# Fitting a nanobody to the helices and strands of an ABM domain

The surface that this nanobody covered lay where helices meet β-strands in its target, an ABM domain-containing protein. It offered hydrophobic side chains between the two, acidic and polar residues along a helix, and a stretch of strand with backbone groups available for hydrogen bonding.

The target sequence: MKEKLVVVATVIAHQGKEDQLREALLELVSFAKTEPGFVQYDLHVSLERSGEFVFYEIWEDEQSLDLHNNTDSMKAFGAKAGQWIQSVTLNKYKRIS

The starting nanobody: QVQLQESGGGLVQAGGSLRLSCTTSGFTYSIQILSWFRQAPGEEREFVGAILRIFSLTDYADSVKGRFTISRDNAKNTFYLQMNSLKTEDTAVYYCAARTRGSTIKSGEEDYDYWGQGTQVTVSS

Numbering runs sequentially along each chain and follows no antibody scheme. Every structure and binding outcome here was computed, and none came from an experiment.

At the start, the binder's CDR2 loop laid Ile54, Phe55 and Leu57 against the hydrophobic surface, while its Arg53 formed a salt bridge with target Asp66. Framework residues Arg72 and Asn74 hydrogen-bonded to target Asn70, and Ser103 in CDR3 met the target strand at Val88 and Thr89. A script chose the replacements, making each mutant from the current lead, the best design up to that point.

## CDR2 and the hydrophobic pocket

The mutant with lysine in place of Ser30 and tyrosine in place of Leu57 was predicted to bind less avidly than the starting design. Ser30, in CDR1, had only grazed target Glu62 and Lys92, while Leu57 had rested against target Gly78 and Ile85. Both new side chains were larger, but the mutant could not be placed reliably on the target, so the cause remained open. Neither replacement was kept.

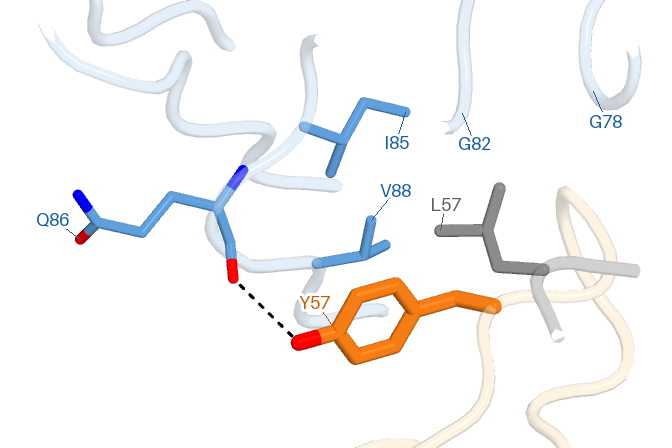
Tyrosine in place of Leu57 near target Gly78, Ile85 and Val88, with the old side chain in gray, the new one in orange and target residues in blue. Each close-up shows one of several predicted models, with close polar atoms joined by dashes; the text counts only contacts that most of the models share.

In the variant with tryptophan in place of Phe55, predicted recognition of the target was better. The phenylalanine had sat in a pocket lined by target Val11, Leu28, Met74, Phe77 and Val88. Tryptophan kept those neighbors and also reached Ile85 and the target's own Phe55, suggesting that its larger ring system filled the pocket more completely. Nearby, binder Leu57 gained contact with target Val88. This mutant became the current lead.

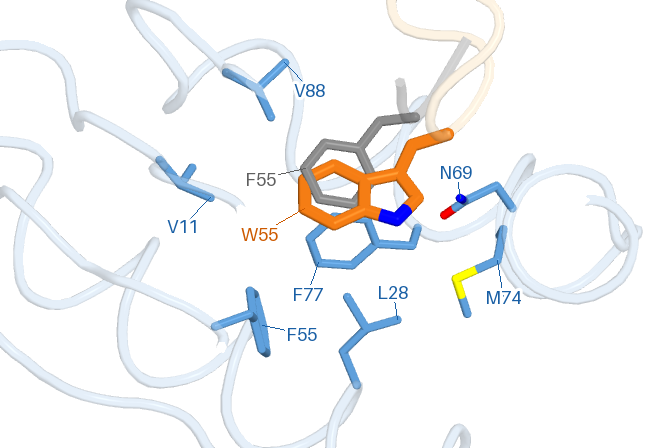
Tryptophan in place of binder Phe55, among target Val11, Leu28, Phe55, Met74, Phe77 and Val88.

With isoleucine in place of Trp55 and glutamine in place of Leu57, modelled binding worsened sharply. Trp55 had occupied the pocket, with Leu57 alongside it on target Gly78, Ile85 and Val88. No dependable structure of the new complex emerged. Shrinking one hydrophobic side chain and making the other polar plausibly cost buried surface, though the two effects could not be separated. The lead stayed as it was.

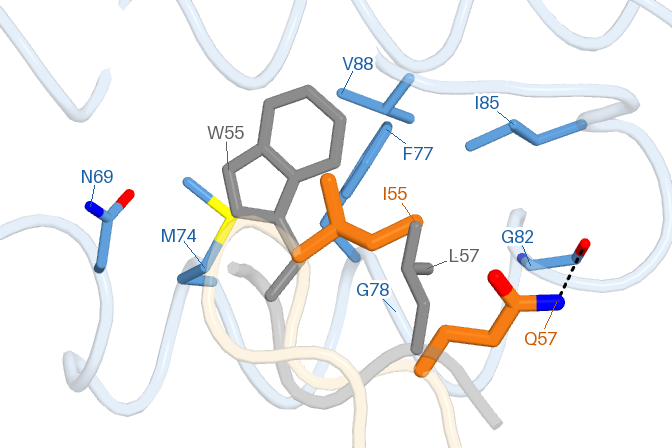
Isoleucine in place of Trp55 and glutamine in place of Leu57, near target Met74, Phe77, Ile85 and Val88.

The form with lysine in place of Arg53 was expected to grip the target about as tightly as the current lead. Arginine had paired with target Asp66, whereas lysine, despite the same charge, found no stable partner. That salt bridge therefore seemed to contribute little in this setting, as is often true of charge pairs exposed to water. The replacement was not adopted.

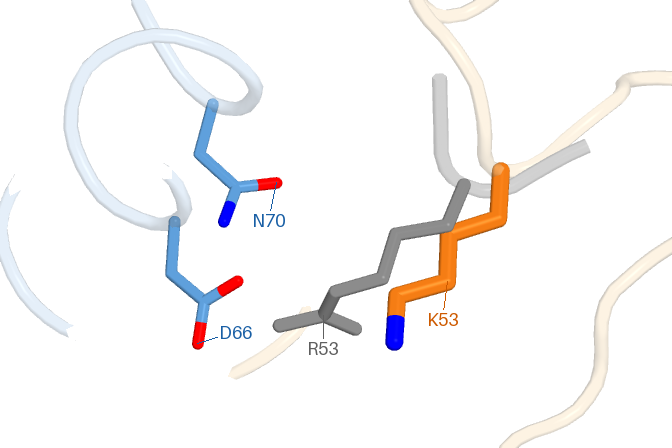
Lysine in place of Arg53, beside target Asp66 and Asn70.

## CDR3 and the target strand

Phenylalanine in place of Trp55, together with valine in place of Ser103, had an unfavorable predicted effect on binding. Ser103 had hydrogen-bonded to the backbone of target Val88 and Leu90, and valine has no hydroxyl to offer. However, returning to the smaller ring in the pocket could have explained the decline by itself. With no trustworthy model of the complex, valine's part stayed unclear, and the mutant was dropped.

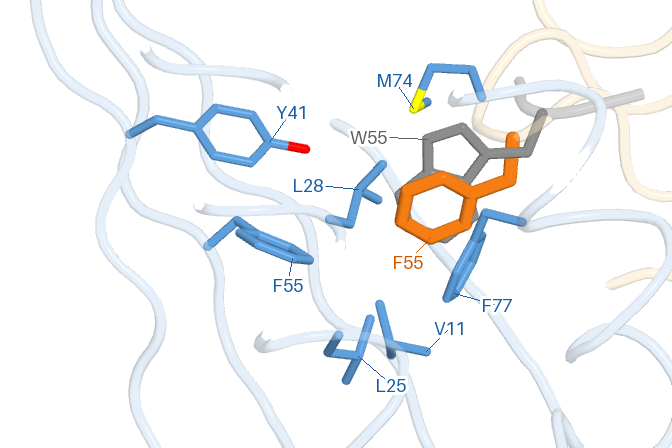
Phenylalanine in place of Trp55, among target Val11, Leu28, Phe55, Met74 and Phe77.

The mutant with asparagine in place of Arg101 and alanine in place of Ser103 was predicted to bind far more avidly than the current lead. Arg101 had made no lasting contact, but asparagine lay against target Asn91 and Lys92 and hydrogen-bonded to the latter's backbone. Alanine traded the serine's contacts for a backbone-to-backbone hydrogen bond with target Leu90. In CDR1, Tyr29 and Ser30 also engaged target Glu62.

The smaller side chains may have let CDR3 settle along the strand, and removing a positive charge near target Lys92 may have helped. Neither replacement was tried alone, so the gain belonged to the pair, and both were carried forward.

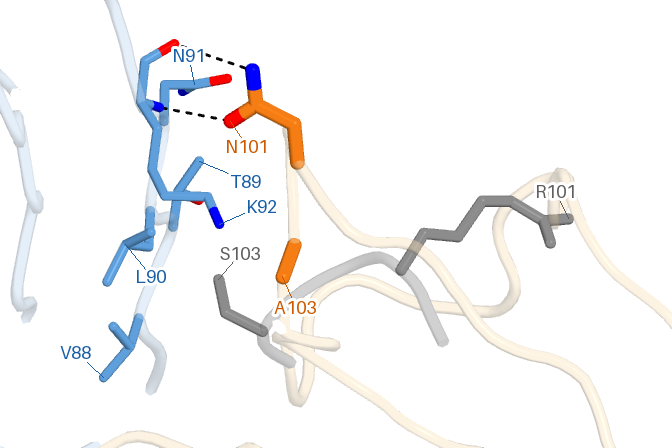
Asparagine in place of Arg101 and alanine in place of Ser103, along the target from Val88 to Lys92.

## Around target Lys92 and Glu62

In the variant with aspartate in place of Gln32, computed recognition was essentially unchanged. Like the glutamine, this CDR1 aspartate touched target Leu90 and Lys92, and it added a salt bridge to the lysine. Binder Arg53 gained a salt bridge to target Glu62 but also came close to the like charge of Lys92. That repulsion, or the cost of stripping water from charged groups, may have offset the gains. The lead kept Gln32.

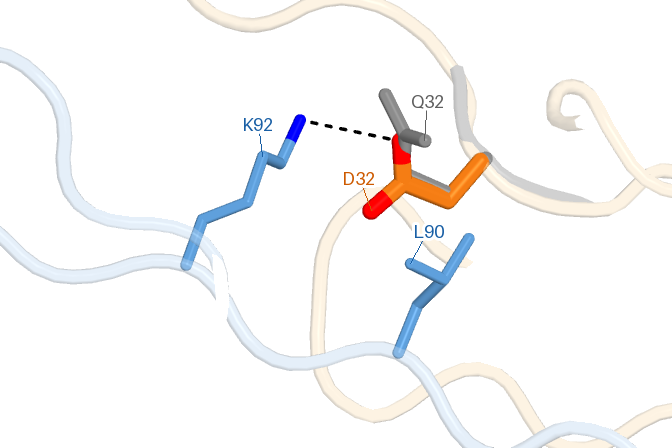
Aspartate in place of Gln32, beside target Leu90 and Lys92.

Predicted binding with tyrosine in place of Thr100 worsened greatly. The backbone of this CDR3 threonine had hydrogen-bonded to target Lys92, whereas tyrosine made no consistent contact. Binder Asn101 also stopped resting against Lys92, and Tyr29 left target Glu62. The bulky ring probably disturbed the loop shape that supported these interactions, and it was not retained.

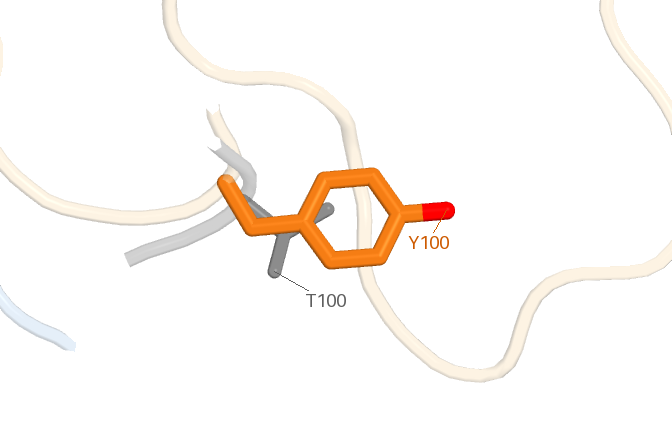
Tyrosine in place of Thr100, with no target residue close enough to be drawn.

The form with alanine in place of Tyr29, lysine in place of Arg53 and leucine in place of Ile105 was modelled as gripping about as tightly as the current lead. Position 29 exchanged target Glu62 for Gln63 and Asp66, and lysine preserved the Asp66 salt bridge. In CDR3, leucine only brushed target Val88, losing the isoleucine's backbone hydrogen bond. New framework contacts with target Asn70 may have compensated. The lead was left unchanged.

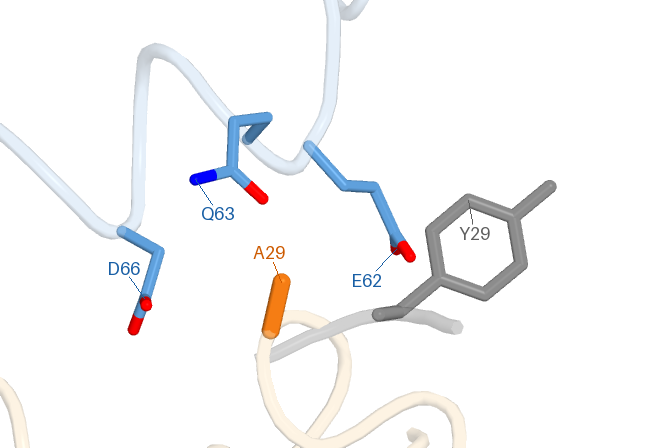
Alanine in place of Tyr29 near target Glu62, Gln63 and Asp66, with the old binder laid onto the new pose.

## Across the strand and helices

Phenylalanine in place of Ala103 had a strongly unfavorable computed effect on binding. The ring lay against target Thr89 and Leu90, but the alanine's backbone hydrogen bond to Leu90 disappeared, as did the contacts of binder Tyr29 and Ser30 with target Glu62. A large side chain here seemed to change how the binder sat well beyond the replaced residue. Alanine stayed.

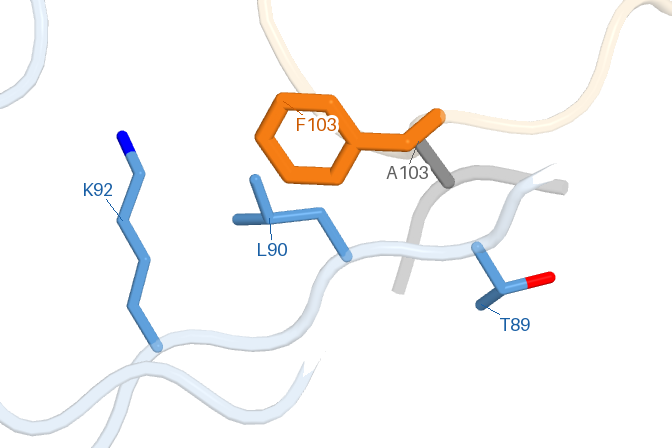
Phenylalanine in place of Ala103, near target Thr89, Leu90 and Lys92.

The mutant with lysine in place of Arg53, lysine in place of Arg99 and serine in place of Thr104 was expected to bind more avidly than the current lead. Lys53 maintained the salt bridge with target Asp66, and position 99 in CDR3 had no regular partner before or after. Serine kept the threonine's interactions with target Thr89 and added a hydrogen bond to the backbone of target Val88. Binder Leu52 and Ile54 also gained contact with target Leu90 and Asn69, respectively.

The serine's extra bond was a plausible contributor, since lysine at 53 had earlier made little difference alone, but no mutant isolated it. All three replacements entered the lead.

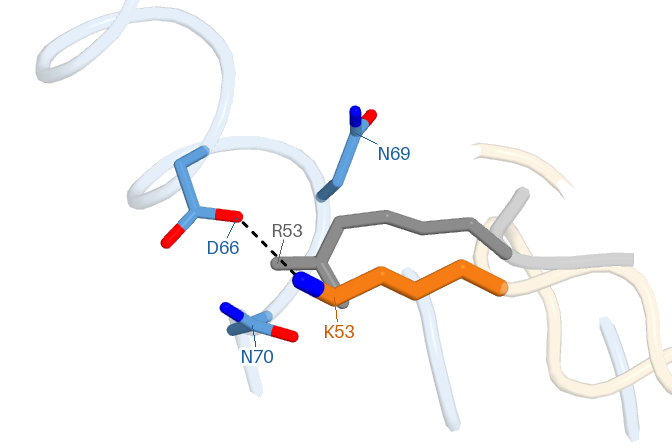
Lysine in place of Arg53, near target Asp66, Asn69 and Asn70.

In the variant with methionine in place of Trp55, predicted recognition was far poorer. Methionine touched only target Met74 and Phe77, giving up the tryptophan's reach to target Val11, Leu28, Phe55, Gly78, Ile85 and Val88. Hydrophobic character alone was apparently insufficient, because a slim, flexible chain could not span the pocket as a broad ring did. Tryptophan was retained.

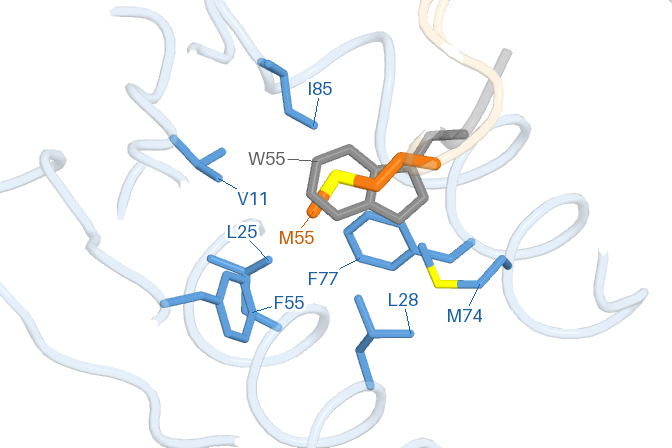
Methionine in place of Trp55, among target Val11, Leu28, Phe55, Met74, Phe77 and Ile85.

With asparagine in place of Lys53 and tryptophan in place of Asn101, modelled binding worsened substantially. The short, neutral asparagine lost the salt bridge to target Asp66 and scarcely reached target Asn69. Tryptophan lost the hold that Asn101 had on target Lys92 and found no substitute. Losing the salt bridge had been tolerated before, which pointed tentatively toward position 101, although either replacement could have mattered. Both were discarded.

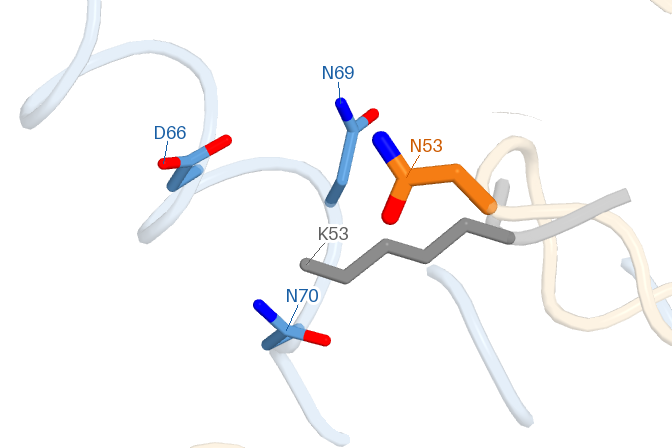
Asparagine in place of Lys53, near target Asp66, Asn69 and Asn70.

## From target Ile85 to Leu90

The form with aspartate in place of Lys106 was predicted to grip the target less tightly. This CDR3 lysine had hydrogen-bonded to the backbone of target Ile85, while aspartate made no persistent contact. Lysine can donate a hydrogen bond to a backbone carbonyl, and the shorter, negatively charged aspartate cannot, which likely accounted for the loss. The lead kept its lysine.

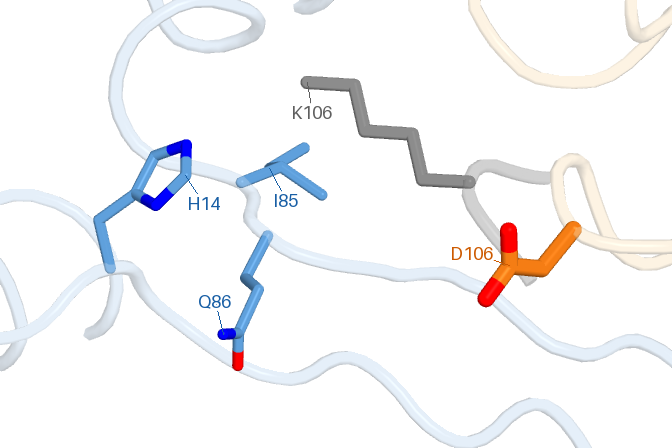
Aspartate in place of Lys106, near target His14, Ile85 and Gln86.

Valine in place of Ile54, combined with aspartate in place of Gly102, had a strongly unfavorable predicted effect. Valine still touched target Leu90 but no longer reached Asn69 or Met74. Aspartate lost the glycine's backbone hydrogen bond with Leu90. The binder as a whole shifted, and CDR1 lost contacts with target Glu62. Reduced packing in CDR2, a side chain intruding where glycine had none, or both could have been responsible. Neither replacement went forward.

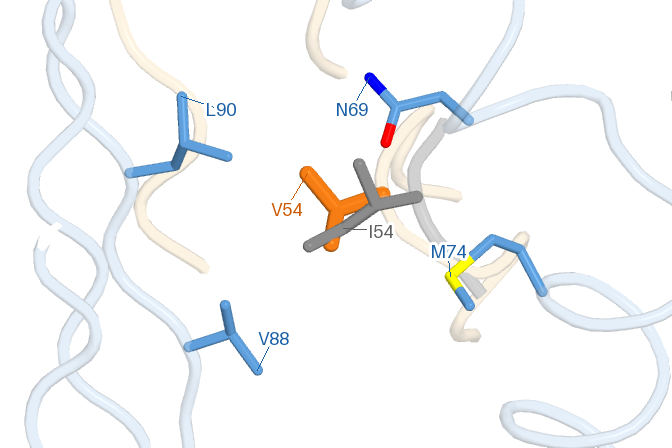
Valine in place of Ile54, among target Asn69, Met74, Val88 and Leu90.

The mutant with tyrosine in place of Ala103 was expected to bind far less avidly than the current lead. Tyrosine kept the backbone hydrogen bond to target Leu90 and even packed against that residue, so its own contacts did not explain the result. Binder Gln32 and Leu52, however, both lost contact with Leu90. As with phenylalanine, the ring may have gained its place at the expense of other binder residues. Alanine again stayed.

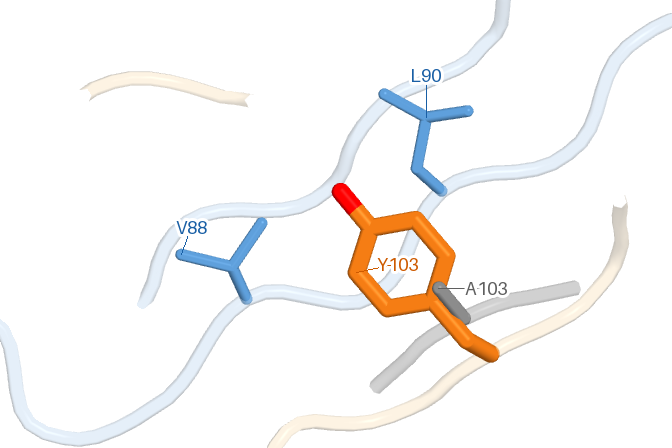
Tyrosine in place of Ala103, beside target Val88 and Leu90.

In the variant with histidine in place of Gln32, methionine in place of Gly102 and glutamine in place of Ala103, computed recognition was far poorer. Histidine gave up the contacts with target Leu90 and Lys92. Methionine leaned on Leu90 and the new glutamine skimmed target Val88, but neither kept its backbone hydrogen bond to Leu90. Longer side chains probably disrupted the pairing with the strand, though the histidine's share was unknown. The mutant was set aside.

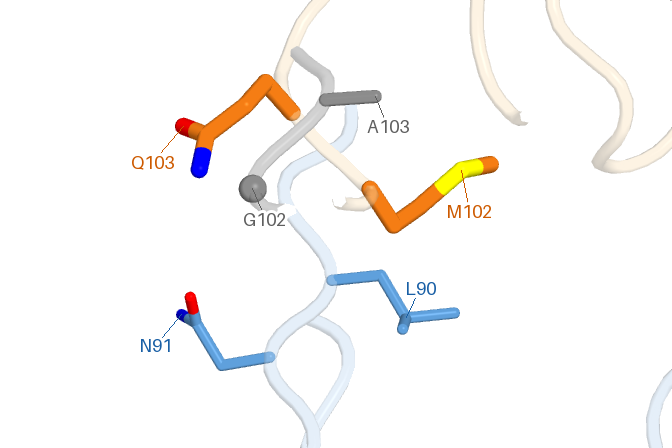
Methionine in place of Gly102 and glutamine in place of Ala103 near target Leu90 and Asn91, with the old binder laid onto the new pose.

## The whole interface

The best design overall was this sequence: QVQLQESGGGLVQAGGSLRLSCTTSGFTYSIQILSWFRQAPGEEREFVGAILKIWSLTDYADSVKGRFTISRDNAKNTFYLQMNSLKTEDTAVYYCAAKTNGASIKSGEEDYDYWGQGTQVTVSS

It differed from the start by carrying Lys53, Trp55, Lys99, Asn101, Ala103 and Ser104. Its predicted binding was far better than that of the starting nanobody, and its interface was modelled with confidence.

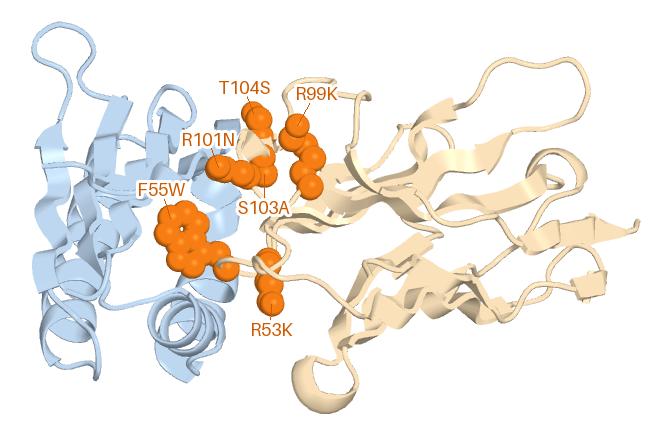
The final complex, with the target in pale blue, the binder in pale orange and the side chains that differ from the start as orange spheres.

The predictions favored a large aromatic anchor in the target's pocket, with a compact loop paired along the neighboring strand. At binder position 55, tryptophan did better than phenylalanine and far better than methionine. Hydrophobic Leu52, Ile54 and Leu57 flanked it, although their separate contributions were never isolated.

Along the strand, the favored CDR3 had Thr100 and Asn101 at target Lys92, small Gly102 and Ala103 bonding through their backbones to target Leu90, Ser104 and Ile105 at target Val88, and a hydrogen-bond donor, Lys106, at target Ile85. Charge pairing seemed to matter less: arginine and lysine both served at binder position 53, and an extra salt bridge from position 32 brought no clear gain. The changes to avoid, by these predictions, were a smaller side chain at binder position 55, aromatic bulk at 100 or 103, an acidic residue at 106 and, less certainly, large side chains at 101 or 102.